Engineer: The target is the archaeal DNA/RNA-binding protein Alba: MAEESQVMIGKKPVMNYVVACLTAFNSGAKRVVVKARGRSISRAVDVVELLRRAFLKDLNIEKIEIGTQEMSSPDRPKTNVSTIEISLTKKE

The starting binder is a nanobody, numbered sequentially along its chain: QVQLQESGGGLVQAGGSLRLSCAASGSISSIKNRGWYRQAPGKQRELVAHSFGGGKTIYADSVKGRFTISRDNAKNTVYLQMNSLKPEDTAVYYCNAIVVDEDEGFTIYWGQGTQVTVSS

Modelled complex:
Amino acid sequence: MAEESQVMIGKKPVMNYVVACLTAFNSGAKRVVVKARGRSISRAVDVVELLRRAFLKDLNIEKIEIGTQEMSSPDRPKTNVSTIEISLTKKE
Amino acid sequence: QVQLQESGGGLVQAGGSLRLSCAASGSISSIKNRGWYRQAPGKQRELVAHSFGGGKTIYADSVKGRFTISRDNAKNTVYLQMNSLKPEDTAVYYCNAIVVDEDEGFTIYWGQGTQVTVSS
Repeated sequence: MAEESQVMIGKKPVMNYVVACLTAFNSGAKRVVVKARGRSISRAVDVVELLRRAFLKDLNIEKIEIGTQEMSSPDRPKTNVSTIEISLTKKE
Repeated sequence: QVQLQESGGGLVQAGGSLRLSCAASGSISSIKNRGWYRQAPGKQRELVAHSFGGGKTIYADSVKGRFTISRDNAKNTVYLQMNSLKPEDTAVYYCNAIVVDEDEGFTIYWGQGTQVTVSS
């Protein structure tokens, strides 16, 4: 029973993530969580808005969470990266 | 920047077939995300079929097995083959194109629509 599926927005075209969300719902997920960080945040919103406006008229945005993730690597100074998580459901 | 022109609508008997065409023109030579929608009187516009490019397609449950979206990339045209038509398929059919600029946002272009009427 796949109650929740997550889609992490990366560098692929926006429409790839739209397809991923549609596939998750069609496979029985009750909730899809779209996640993004930094510059991908606007792309995450584009994914959700394309879903709502073109594909799933009954899409419900259940929750939007923003936050910060601290990032470090051996080669770079510690940085704070903005995050978003958008929880999506469909009305029955 | 992008213009869409539907054609092929008309009156057809129940059980019949019709093929809609949607030619795209303008400054963009190829658009991968193309779809068909319909709006019956008193109802909201609904998705009929969408082609994402690369072979991926989706269909509304009400048309699966009867309608087929296809494309001719050389003509920048998408088609909707509608078989086994029912009076319930009567609607204005719109094509669309979705153009995504990964840095600037997205645009959804709509055609003007073509009437399909299925008589019993």

Where do they meet?

Analyst: On a mostly helical target surface, where V14, M15, V19, L50, A54 and F55 are nonpolar and R43, D46, E49 and R53 are charged. All structures and binding effects here are computed, and only experiments could confirm them. Each design is compared with the parent sequence, the best so far.

Engineer: What does F52W/I98L/E102I do to the binder?

Analyst: It ranks far lower, with no reliable pose. In the parent sequence, CDR2's F52 and CDR3's I98 both cover target M15 and F55, while CDR3's E102 forms a salt bridge with target R43 and a hydrogen bond to V14's backbone. Isoleucine's side chain can make neither bond, though the other mutations may also disturb the fit.

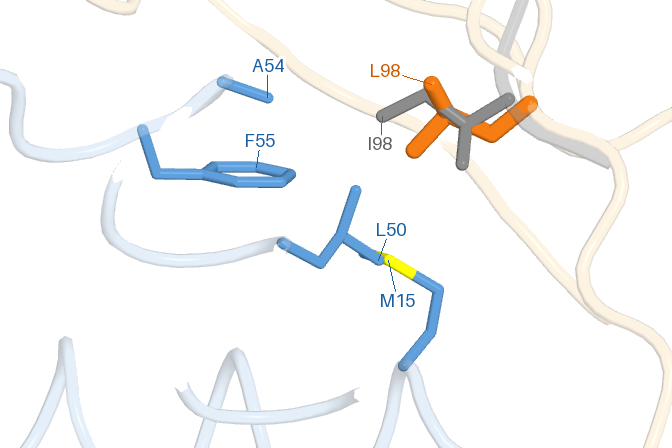
Binder I98L beside target M15, L50, A54 and F55, with the old side chain gray, the new one orange and target residues blue. The close-ups each come from a single predicted structure, whose polar contacts are dashed; the discussion ignores those that don't recur across predictions.

Engineer: And E102L/G105R?

Analyst: The modelled interface deteriorates sharply, leaving the placement uncertain. Leucine gives up E102's polar bonds. G105 in CDR3 only grazes target D46, and although arginine could pair with that acid, it adds bulk and restricts the backbone.

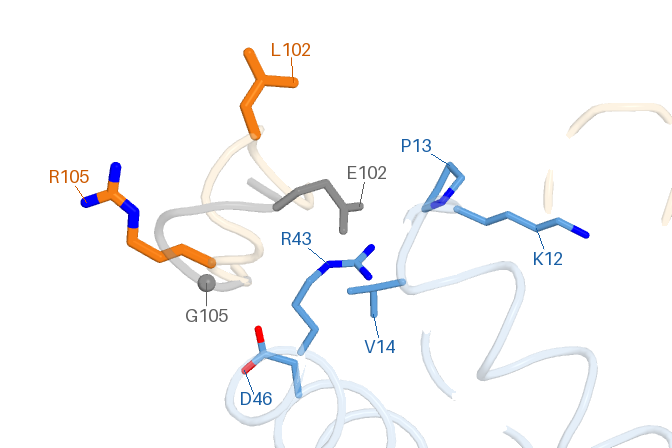
Binder E102L/G105R, overlaid on the parent pose, near target V14, R43 and D46.

Engineer: What about K56N/E102D?

Analyst: It is a poorer predicted binder, without a dependable pose. Asparagine shortens the CDR2 side chain that lies against target V19. Aspartate keeps E102's charge but may be too short to reach both target R43 and V14.

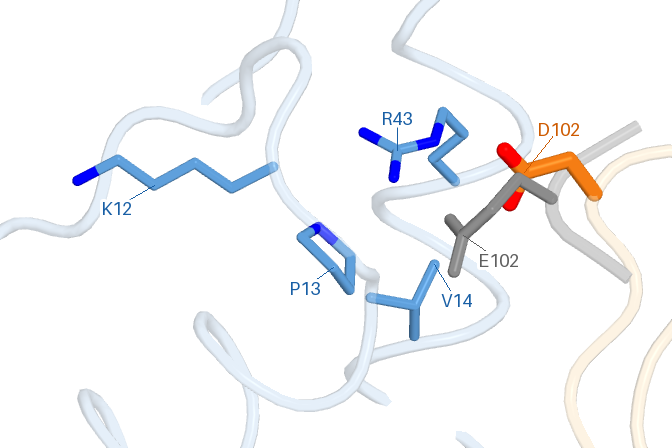
Binder E102D near target P13, V14 and R43.

Engineer: How does H50N/F52D/F106A fare?

Analyst: Far lower in the ranking, and its position is unresolved. CDR2's H50 and F52 both meet target F55, and CDR3's F106 spans target D46, E49, L50 and R53. Removing all these rings probably costs much buried surface, and aspartate brings charge to a nonpolar patch.

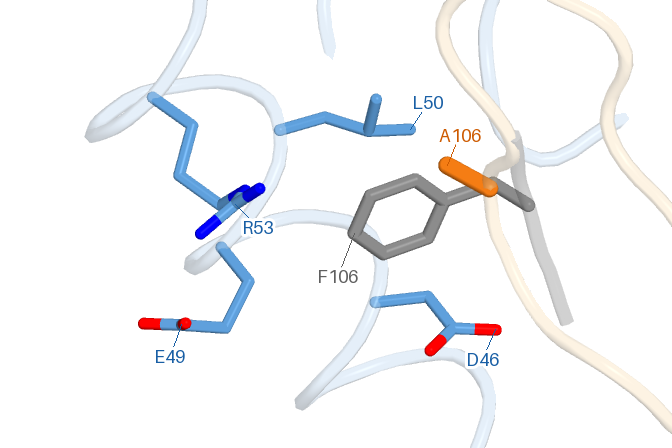
Binder F106A, overlaid on the parent pose, with target D46, E49, L50 and R53.

Engineer: Suppose the mutations are F52L/G105S.

Analyst: The design ranks much lower and has no trustworthy pose. Leucine is hydrophobic but may not replace F52's broad face against target M15, V19 and F55. Alternatively, the loop near target D46 may need glycine's flexibility.

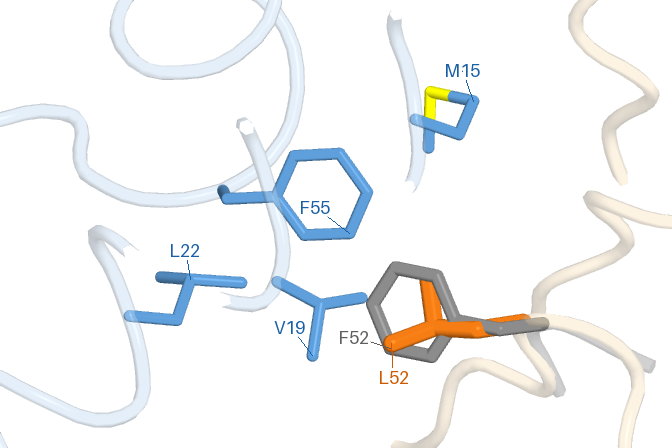
Binder F52L, overlaid on the parent pose, with target M15, V19, L22 and F55.

Engineer: What happens with H50L/V100P?

Analyst: The modelled interface deteriorates. L50 of the binder still meets target F55, but P100 loses valine's hold on target V14 and M15. Binder I98 also leaves target M15, and E102 loses target P13 and the hydrogen bond to V14. These losses cluster in CDR3, suggesting that proline reshapes the loop.

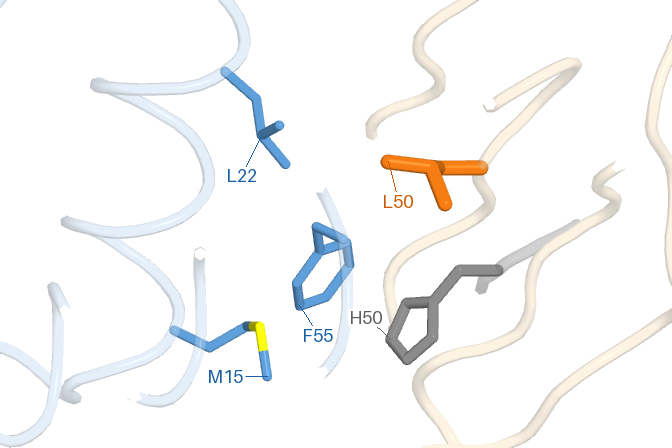
Binder H50L beside target M15, L22 and F55.

Engineer: And K56T/I108M?

Analyst: This ranks higher and becomes the parent sequence. Threonine keeps the contact with target V19 without lysine's charge. At CDR3 position 108, methionine exchanges target L50 for A54 while retaining R53. Binder F52 gains target V18, and I98 loses target M15. A compact residue at 56 or a flexible one at 108 may fit better, but neither is tested alone.

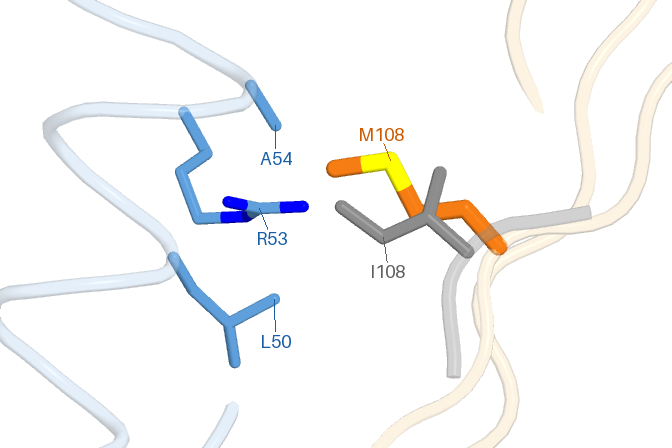
Binder I108M beside target L50, R53 and A54.

Engineer: How about E102R/F106Y?

Analyst: That gives a poorer predicted binder. R102 only brushes target R43, a like charge, and the salt bridge and the bond to target V14 disappear. Y106 stays against target D46 and L50, loses E49, and hydrogen-bonds to R53. The charge reversal is the likelier cause, although tyrosine's effect isn't isolated.

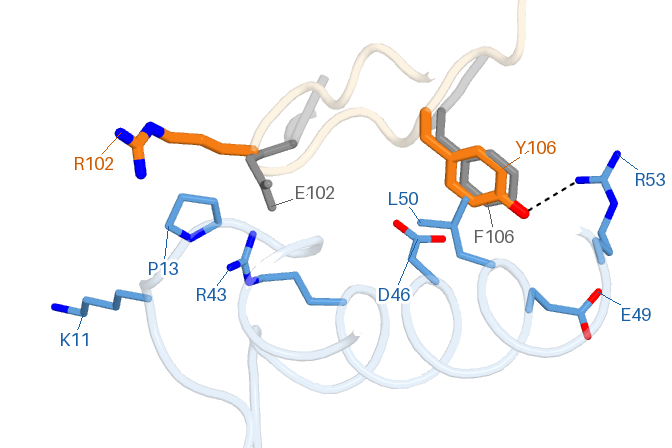
Binder E102R/F106Y near target R43, D46, L50 and R53.

Engineer: Where does T56S/I58M/I98T land?

Analyst: Far below the parent sequence, with no clear pose. Serine removes a methyl group near target V19, and methionine replaces CDR2's branched I58 against target F55. Threonine puts a hydroxyl where I98 meets target L50 and F55, plausibly a costly place to bury one.

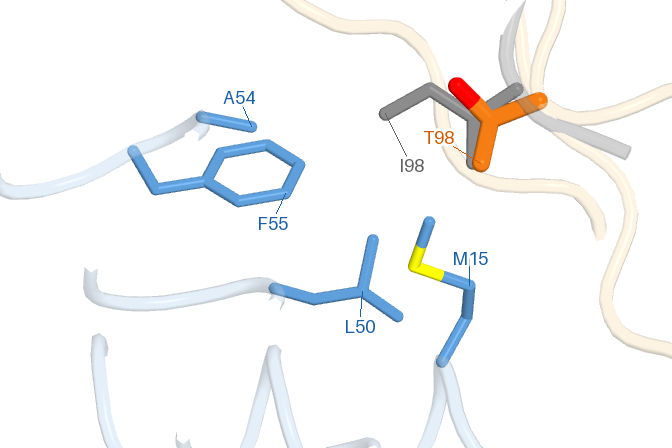
Binder I98T with target M15, L50, A54 and F55.

Engineer: What does T56L/E102D do?

Analyst: It ranks lower. L56 still touches target V19, though binder F52 loses target V18. D102 keeps the salt bridge to target R43 but loses both the packing and the hydrogen bond at V14. As with the earlier aspartate design, this suggests that glutamate's length matters as well as its charge.

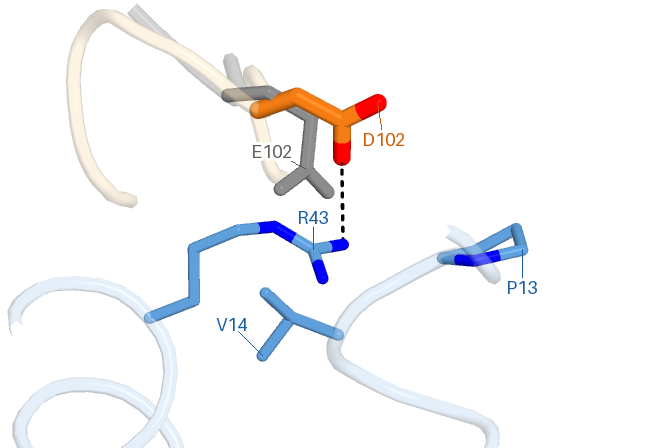
Binder E102D with target P13, V14 and R43.

Engineer: And I58E/I98F/F106H?

Analyst: The modelled interface deteriorates greatly, and no pose is convincing. Glutamate brings charge beside target F55, phenylalanine may crowd I98's space by target L50 and F55, and histidine offers target L50 a smaller, more polar ring than F106. Any of these could contribute.

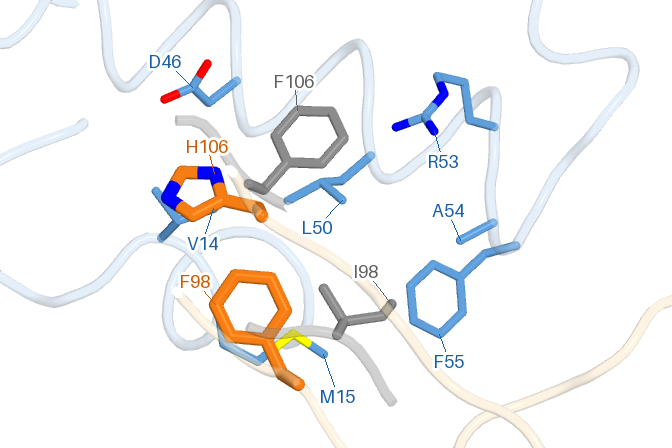
Binder I98F/F106H near target D46, L50, R53 and F55.

Engineer: What comes of F52Y/T56P/I98V?

Analyst: A much poorer predicted binder, with uncertain docking. F52 in the parent sequence nestles among target M15, V18, V19, L22 and F55, where a hydroxyl may lack a partner. Proline could distort CDR2 near target V19, and valine offers target L50 and F55 less surface than isoleucine.

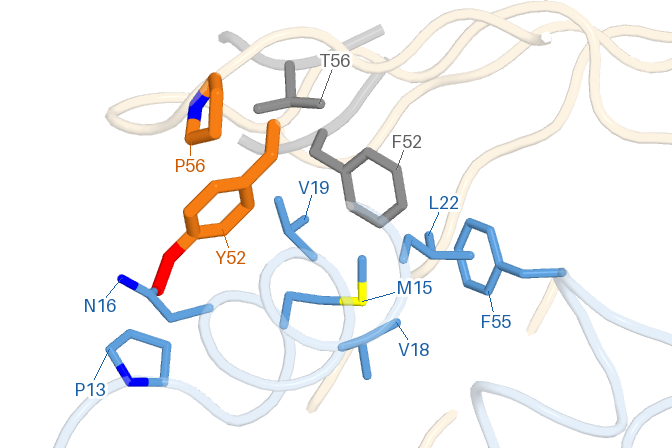
Binder F52Y/T56P near target M15, V18, V19, L22 and F55.

Engineer: How does H50R/F52I/V100I compare?

Analyst: It ranks far lower and cannot be placed reliably. Arginine introduces a long, charged side chain near target F55, I52 lacks the ring that covers the nonpolar patch, and I100 adds bulk against target V14 and M15. Their separate effects are unknown.

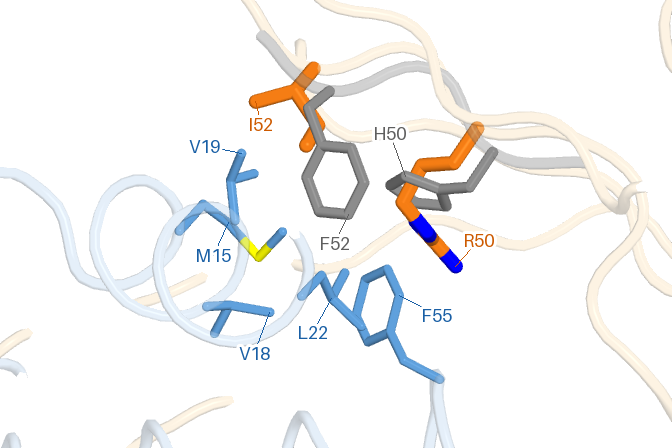
Binder H50R/F52I with target M15, V19, L22 and F55.

Engineer: What about I58M/I98Y/M108S?

Analyst: The modelled interface deteriorates severely, with no settled pose. M58 again changes the shape facing target F55. Tyrosine may be too large beside target L50 and F55, and serine probably cannot match methionine's reach to target R53 and A54.

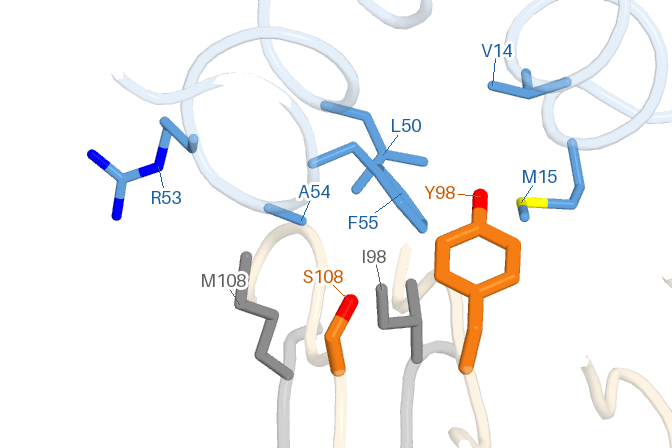
Binder I98Y/M108S near target L50, R53, A54 and F55.

Engineer: And I58L/D103G/E104R?

Analyst: It is a better predicted binder and becomes the parent sequence. L58 keeps the contact with target F55, and I98 regains target M15. However, binder F52 loses target V18, T56 loses target V19, and M108 loses target R53. CDR3 positions 103 and 104 make no lasting target contact before or after. The contacts don't explain the gain, though loop flexibility or charge could contribute.

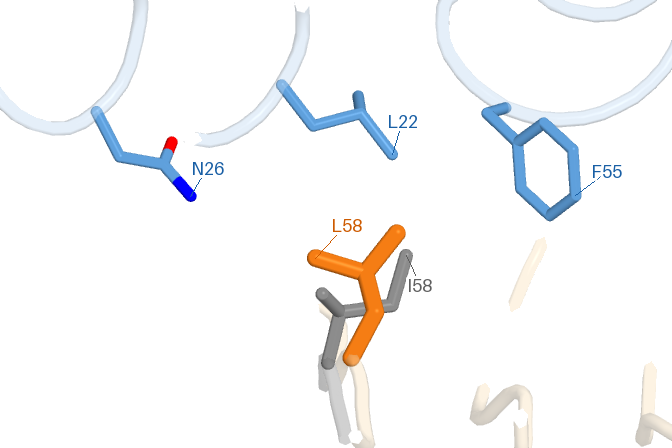
Binder I58L beside target L22, N26 and F55.

Engineer: What happens with N33D/G105E?

Analyst: The ranking falls steeply, and the pose becomes doubtful. N33 in CDR1 rests against target M15, where a charge may be unwelcome. Glutamate at 105 could repel target D46 or, like the other glycine replacements, restrict the loop.

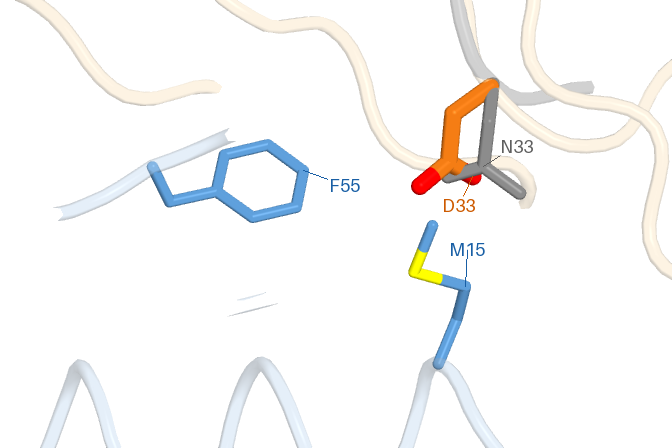
Binder N33D, overlaid on the parent pose, with target M15 and F55.

Engineer: Which design is best overall?

Analyst: The one carrying K56T/I58L/D103G/E104R/I108M. It ranks far higher than the start, and its predicted interface is moderately confident. Its sequence is: QVQLQESGGGLVQAGGSLRLSCAASGSISSIKNRGWYRQAPGKQRELVAHSFGGGTTLYADSVKGRFTISRDNAKNTVYLQMNSLKPEDTAVYYCNAIVVDEGRGFTMYWGQGTQVTVSS

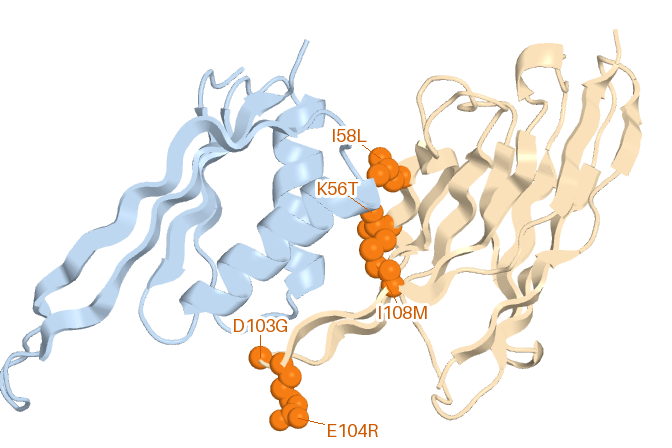
The final complex, with the target pale blue, the binder pale orange and side chains that differ from the start as orange spheres.

Engineer: So what does this target want from a binder?

Analyst: The predictions favor nonpolar coverage with a precisely placed acid. Binder F52 supplies a ring against target M15, V19, L22 and F55, while I98 fits a branched aliphatic chain against target M15, L50 and F55. Binder H50, L58 and framework L47 also surround target F55. Neutral N33 meets target M15, and compact V100 meets target V14 and M15.

Glutamate at binder 102 reaches both target R43 and the V14 backbone. Binder F106 lays a ring across target D46, E49 and L50. At target A54, binder M108 supplies nonpolar contact and framework Y37 hydrogen-bonds to the backbone.

The predictions argue against shortening, neutralizing or reversing E102, putting charge on the nonpolar patch, and placing proline at 56 or 100. Every design replacing F52, I98, G105 or F106 also ranks lower. Because mutations always come in groups, these preferences are inferences, with more room for change apparent at 56, 58, 103, 104 and 108.